Student: The target is an ECF-subfamily RNA polymerase sigma-70 factor from Nocardioidaceae, possibly just one domain: MSTANLSDPDLRRLLVRAATGDVEAFLDFYDATCAVTWRLELCRHGHADRAKDAVTRRYVGAWLHAAAQARSGLSARAWLLSLSPDLMPPLAWDDVARVGA

The starting binder is a nanobody: AVQLQASGGGFVQPGGSLRLSCAASGFSIRRYTVGWFRQAPGKEREFVSYIFSLFGFSYYEDSVKGRFTISRDNSKNTVYLQMNSLRAEDTATYYCAAGPLFSFSLSESNYQYWGQGTQVTVSS

Computed backbone of the complex, before any changes:
Amino acid sequence: MSTANLSDPDLRRLLVRAATGDVEAFLDFYDATCAVTWRLELCRHGHADRAKDAVTRRYVGAWLHAAAQARSGLSARAWLLSLSPDLMPPLAWDDVARVGA
Amino acid sequence: AVQLQASGGGFVQPGGSLRLSCAASGFSIRRYTVGWFRQAPGKEREFVSYIFSLFGFSYYEDSVKGRFTISRDNSKNTVYLQMNSLRAEDTATYYCAAGPLFSFSLSESNYQYWGQGTQVTVSS
């Protein structure tokens, strides 16, 4: 499977399917977009653990709000990059990790 | 059929180490949050740790932080719990369980599939 070459219409279709609860569509979306996302967060944070947390929060947000991409006016990739950690719900780990942004 | 198989328990002296394994069959752990719970005699089952197998993100109950490490090997469809610096209060039956990806839960009620327990006994 080539993860680098999905078109924007293909990515948008994956997000539409993910919005209906299709985990396989979401995993395909992750596989197609994760290389750039990881590179960004590693550059931004400089530490693998912080980058892992940021990637996780971004993709949790993408899963929870996948339907919003269609209304965003952005490409699927631009929309993914526009998400913020504040879109992720409080996590069980987050009693102490609801560190103020 | 979906199955989880926990193994690796045993007897160990305080300060010792054990590694538990939770091998999954019938599903890919990549698609789940996998957790460890434990139950000491006469006590309620309590959360220990979970891992989002896709990302490798992990979370720990406070009393085990720094001593226990959860990890996964997606190619072997297995989750591990490395337990170091074991104490008498870690004595319990340990269970692994799988819940929905992004469940974010410490509650056992959010985990759908459970393995048989494996006994860990820490005594001098």

Where do they meet?

Tutor: On target helices bearing hydrophobic Phe26, Leu27, Tyr30, Val60 and Trp63 alongside charged Glu24, Asp31, Lys52 and Asp53, and on the loop from Pro90 to Asp94. Numbering runs sequentially along each chain, without an antibody scheme. All structures and binding changes here are computed, not measured.

Student: Binder Tyr50 grazes target Trp93, and Phe102 in CDR3 rests on target Phe26, Val60 and Trp63. Would valine in place of Tyr50 and tyrosine in place of Phe102 hurt binding?

Tutor: Yes, they're predicted to hurt, and no reliable pose emerges. The hydrophobic patch may dislike a hydroxyl, though either substitution could be responsible.

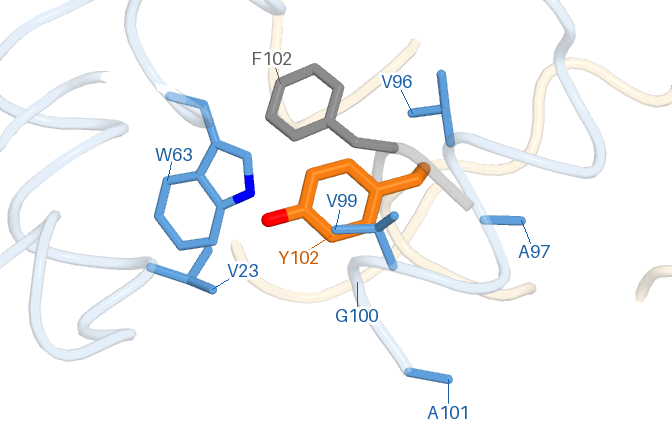
Tyrosine (orange, new) in place of Phe102 (gray, old), with target residues in blue, including Val23 and Trp63. Here and below, any dashes link polar atoms that lie close in one sampled model; a bond that most other predictions lack is treated as absent in the text.

Student: Binder Leu106 in CDR3 has no steady contact. Would a mutant with arginine in its place be preferred?

Tutor: No, the parent sequence, our best so far, should bind better. The mutant can't be placed confidently, and the contacts don't explain why.

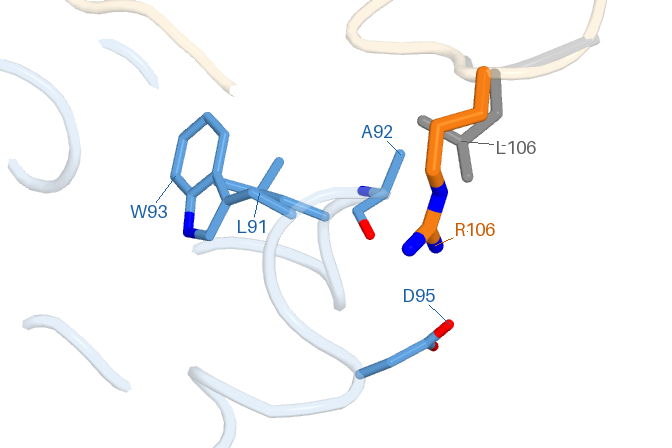
Arginine in place of Leu106, overlaid on the parent's pose, with target Leu91, Ala92, Trp93 and Asp95.

Student: Binder Arg31 in CDR1 forms a salt bridge with target Glu24, and binder Tyr59 brushes target Asp94. Should methionine in place of Arg31 and phenylalanine in place of Tyr59 go into affinity maturation?

Tutor: No; they seem to undermine predicted binding, leaving the pose uncertain. Methionine offers Glu24 no good polar partner, which may contribute.

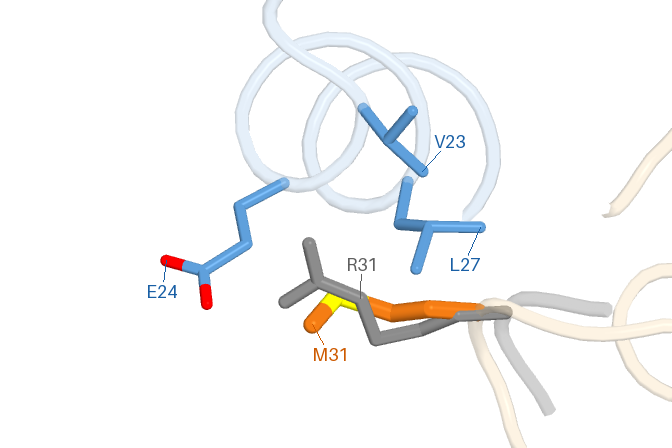
Methionine in place of Arg31, with target Val23, Glu24 and Leu27.

Student: Binder Phe57 in CDR2 lies against target Asp53, Thr56 and Trp93. Would tyrosine in its place hurt?

Tutor: No, it's expected to help, actually, and it joins the parent sequence. The ring keeps target Asp53 and Thr56 and trades Trp93 for Leu91. A hydroxyl plausibly suits this partly polar surface while preserving aromatic packing.

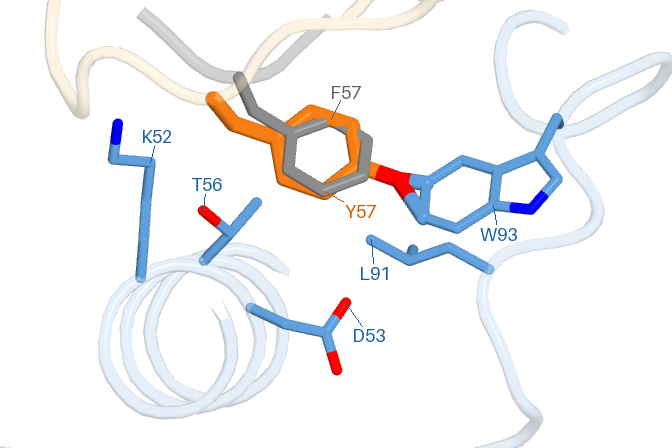
Tyrosine in place of Phe57, with target Asp53, Thr56, Leu91 and Trp93.

Student: Binder Phe55 in CDR2 sits against target Tyr30, Val55, Thr56 and Tyr59; binder Ser105 has no regular partner. Would tyrosine in place of Phe55 and tryptophan in place of Ser105 be preferred?

Tutor: No, the parent sequence is predicted to bind far better, and the mutant finds no convincing pose. A buried hydroxyl or the bulky tryptophan could be the obstacle.

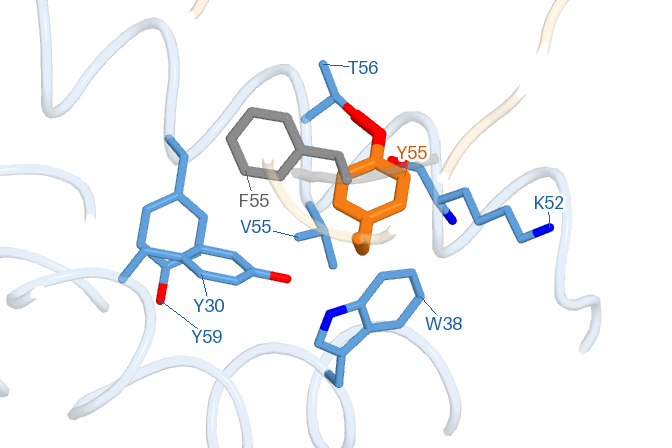
Tyrosine in place of Phe55, with target Tyr30, Val55, Thr56 and Tyr59.

Student: Binder Arg31 pairs with target Glu24 and touches Leu27; binder Tyr57 covers target Asp53, Thr56 and Leu91. Should tyrosine in place of Arg31 and aspartate in place of Tyr57 go forward?

Tutor: No; computed binding falls sharply, with no dependable pose. Aspartate may be repelled by target Asp53, and tyrosine cannot replace the salt bridge.

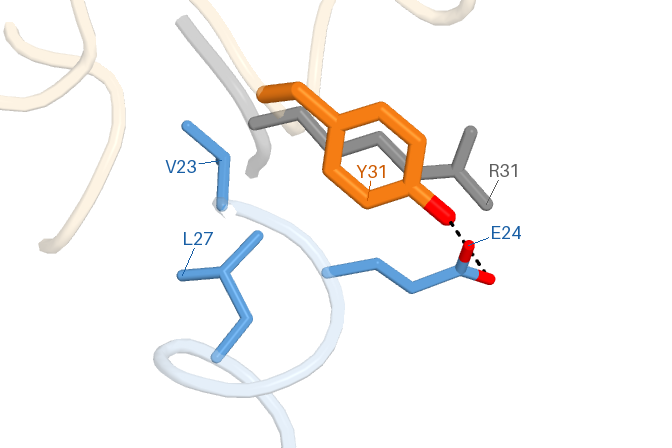
Tyrosine in place of Arg31, with target Val23, Glu24 and Leu27.

Student: Binder Leu54 in CDR2 leans on target Leu27 and Tyr30, while binder Ser103 makes no lasting contact. Would alanine in place of Leu54 and threonine in place of Ser103 hurt?

Tutor: No, they're predicted to help greatly, and both enter the parent sequence. Ala54 only skims leucine's partners, and Thr103 has none. Binder Phe55 loses target Thr56, but CDR3 gains: Leu101 meets target Trp63, Ser105 hydrogen-bonds to target Asp95, and Leu106 reaches target Ala92. Perhaps the smaller alanine lets the binder settle differently, or threonine shapes CDR3; their effects can't be separated.

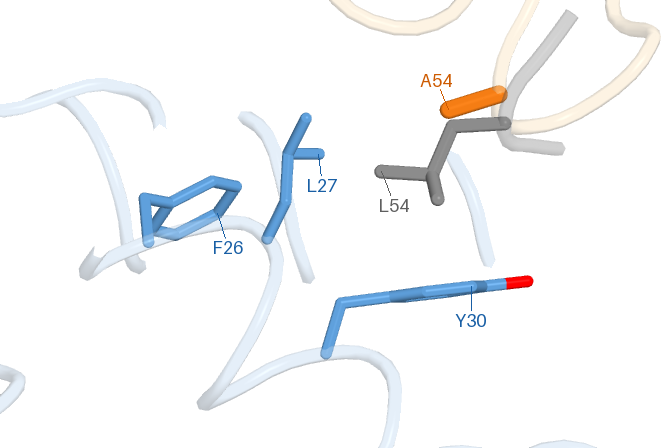
Alanine in place of Leu54, with target Phe26, Leu27 and Tyr30.

Student: Binder Phe55 now touches target Tyr30 and Tyr59, and binder Tyr57 still covers target Asp53, Thr56 and Leu91. Would tryptophan in place of Phe55 and phenylalanine in place of Tyr57 be preferred?

Tutor: No, modelled binding strongly favors the parent sequence. Trp55 adds a hydrogen bond to target Thr56, but Phe57 exchanges target Asp53 and Leu91 for Lys52, and binder Ser105 loses its hydrogen bond. Undoing the helpful tyrosine probably accounts for some of the drop.

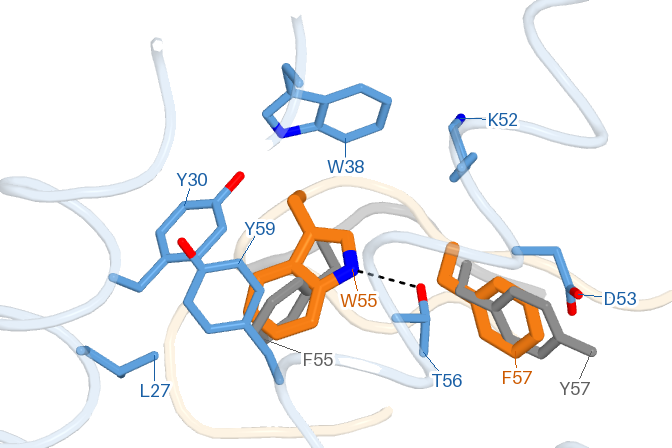
Tryptophan in place of Phe55 and phenylalanine in place of Tyr57, with target Tyr30, Lys52, Asp53, Thr56 and Tyr59.

Student: Binder Tyr59 rests on target Ala92, and binder Leu101 on target Val23, Phe26 and Trp63. Should threonine in place of Tyr59 and methionine in place of Leu101 go into maturation?

Tutor: No; they're expected to weaken binding. Met101 adds target Leu27, but Thr59 loses touch, the pose shifts, and binder Tyr50 and Phe104 lose hydrogen bonds to the backbone of target Leu91 and Trp93, respectively. The extra helix contact apparently can't offset a looser hold on the loop.

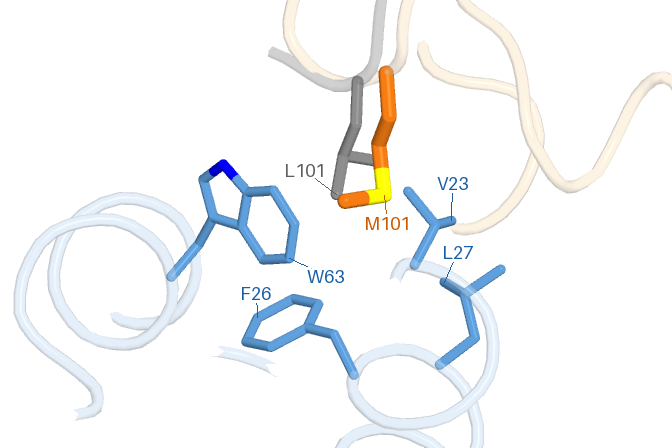
Methionine in place of Leu101, with target Val23, Phe26, Leu27 and Trp63.

Student: Binder Phe52 touches target Thr56. Binder Leu106 lies against target Ala92 and Trp93, sharing a backbone hydrogen bond with the latter. Would tyrosine in place of Phe52 and glutamine in place of Leu106 hurt?

Tutor: Yes, they're predicted to hurt badly. Tyr52 keeps its contact, but Gln106 disengages and the binder shifts, its Tyr50, Tyr57 and Tyr59 losing contacts with the target loop. Polar glutamine may be a poor replacement for leucine's hydrophobic packing.

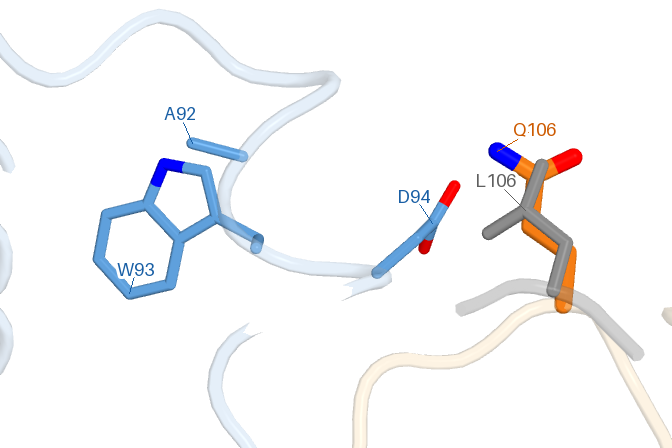
Glutamine in place of Leu106, with target Ala92, Trp93 and Asp94.

Student: Binder Ala54 only grazes target Leu27 and Tyr30. Would lysine in its place be preferred?

Tutor: No, the parent sequence is expected to bind far better. The mutant has no settled pose; a long, charged chain probably fits poorly against those hydrophobic residues, even with target Asp31 nearby.

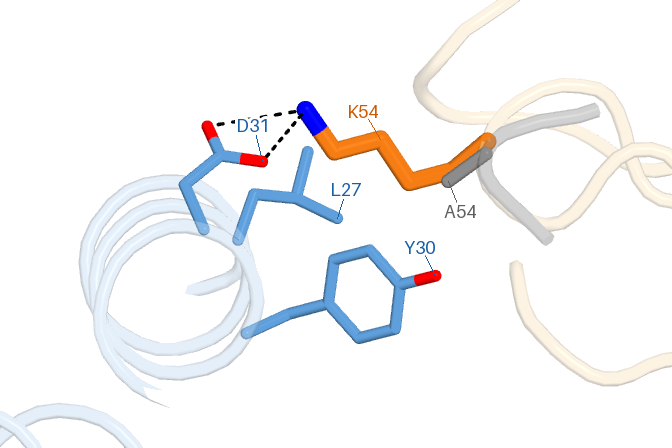
Lysine in place of Ala54, with target Leu27, Tyr30 and Asp31.

Student: Binder Gly56 in CDR2 brushes target Lys52, and binder Leu106 holds target Ala92 and Trp93. Should arginine in place of Gly56 and histidine in place of Leu106 go forward?

Tutor: No; predicted binding suffers greatly. Arg56 lies against target Lys52 and makes a backbone hydrogen bond to it, but His106 has no stable partner, and binder Tyr50 and Phe104 lose their bonds to the loop. Losing leucine and bringing positive charges together could both matter.

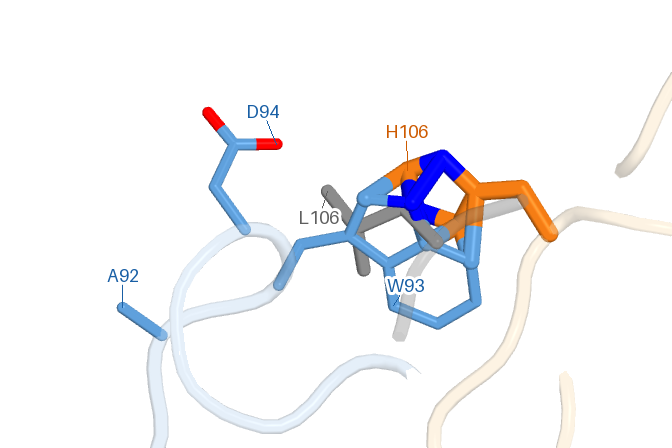
Histidine in place of Leu106, with target Ala92, Trp93 and Asp94.

Student: Binder Leu101 sits on target Val23, Phe26 and Trp63, and binder Ser105 hydrogen-bonds to target Asp95. Would phenylalanine in place of Leu101 and glutamate in place of Ser105 hurt?

Tutor: Yes, a large loss is predicted. Phe101 adds target Leu27, but Glu105 loses contact, and those same loop bonds disappear. Target Asp95 may repel glutamate, or the larger ring may displace CDR3.

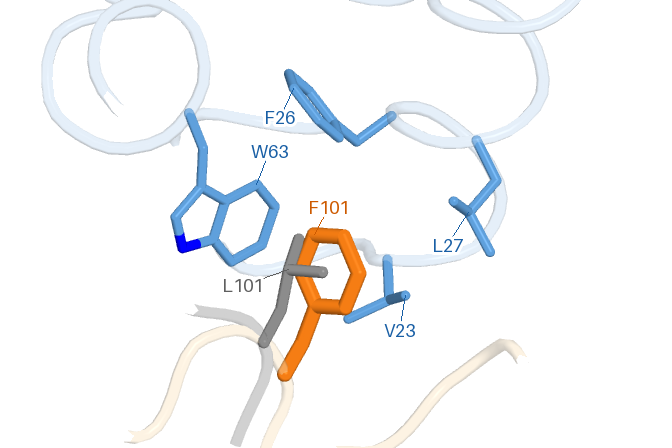
Phenylalanine in place of Leu101, with target Val23, Phe26, Leu27 and Trp63.

Student: Binder Arg31 touches target Val23 and forms its salt bridge with Glu24. Binder Phe104 contacts target Val60, Leu91 and Trp93, bonding to Trp93's backbone. Would serine in place of Arg31 and methionine in place of Phe104 be preferred?

Tutor: Yes, this mutant is predicted to bind better and becomes the parent sequence. Ser31 hydrogen-bonds to target Glu24, and Met104 keeps the ring's packing partners, though the backbone bond goes and binder Leu106 leaves target Ala92. Serine may satisfy the glutamate well enough, and flexible methionine may fit more easily, but neither can be credited alone.

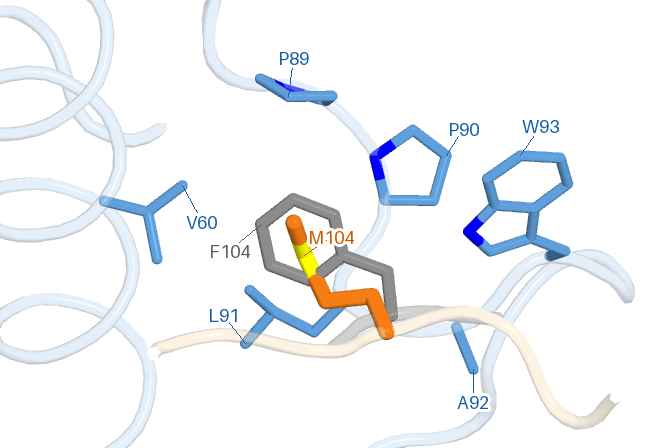
Methionine in place of Phe104, with target Val60, Leu91 and Trp93.

Student: Binder Gly56 now makes a backbone hydrogen bond to target Lys52, and binder Phe102 nestles among target Phe26, Tyr59, Val60 and Trp63. Should tyrosine in place of Gly56 and isoleucine in place of Phe102 go into maturation?

Tutor: No; modelled binding drops steeply, and no trustworthy pose appears. Isoleucine may not fill the aromatic patch, and CDR2 may need glycine's small size or flexibility.

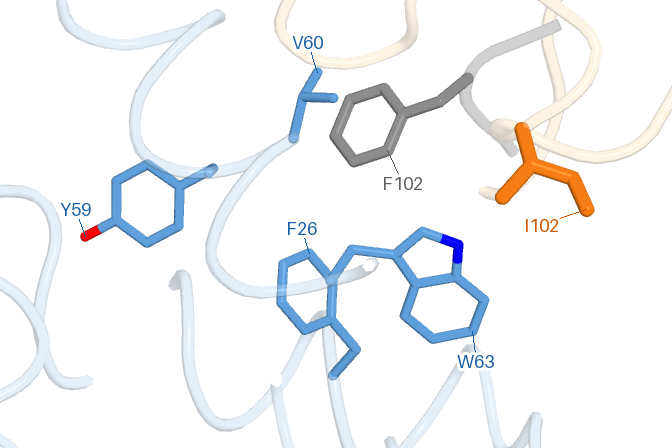
Isoleucine in place of Phe102, overlaid on the parent's pose, with target Phe26, Tyr59, Val60 and Trp63.

Student: With binder Gly56 bonded to target Lys52 and binder Tyr59 against target Ala92, would leucine in place of Gly56 and arginine in place of Tyr59 hurt?

Tutor: Yes, they're predicted to hurt. Leu56 touches target Lys52 without the hydrogen bond, and Arg59 finds no steady partner. The pose moves, separating binder Tyr50 from target Leu91 and binder Ser105 from target Trp93. Again, a looser hold on the loop may contribute.

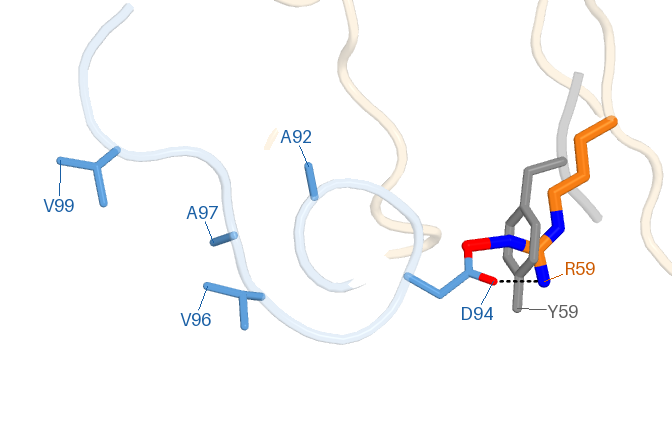
Arginine in place of binder Tyr59, with target Ala92, Asp94 and Val96.

Student: Which design comes out best overall?

Tutor: The one carrying Ser31, Ala54, Tyr57, Thr103 and Met104: AVQLQASGGGFVQPGGSLRLSCAASGFSIRSYTVGWFRQAPGKEREFVSYIFSAFGYSYYEDSVKGRFTISRDNSKNTVYLQMNSLRAEDTATYYCAAGPLFTMSLSESNYQYWGQGTQVTVSS

It is predicted to bind far better than the starting nanobody, with a confidently modelled interface.

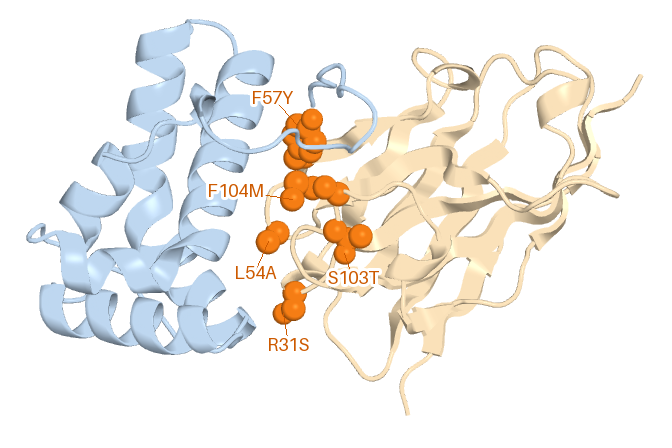
The final complex, with the target pale blue, the binder pale orange and side chains that differ from the start as orange spheres.

Student: So what does this target want from a binder?

Tutor: The predictions favor a hydrophobic CDR3: Leu101 and Phe102 against target Phe26 and Trp63, and Met104 spanning target Val60, Leu91 and Trp93. In CDR2 they favor aromatic rings, with Phe52 on target Thr56, Phe55 on target Tyr30 and Tyr59, and Tyr57, the only gain isolated, on target Asp53, Thr56 and Leu91. CDR1 supplies polar partners, Arg30 for target Asp31 and Ser31 for target Glu24.

They also favor keeping binder Ala54 and Gly56 small, and binder Tyr50, Tyr59, Ser105 and Leu106 along the target loop. Although most evidence comes from paired substitutions, they argue against hydroxyls at binder positions 55 and 102, acids at 57 and 105, polar or charged replacements for Leu106, and extra helix contacts won at the loop's expense.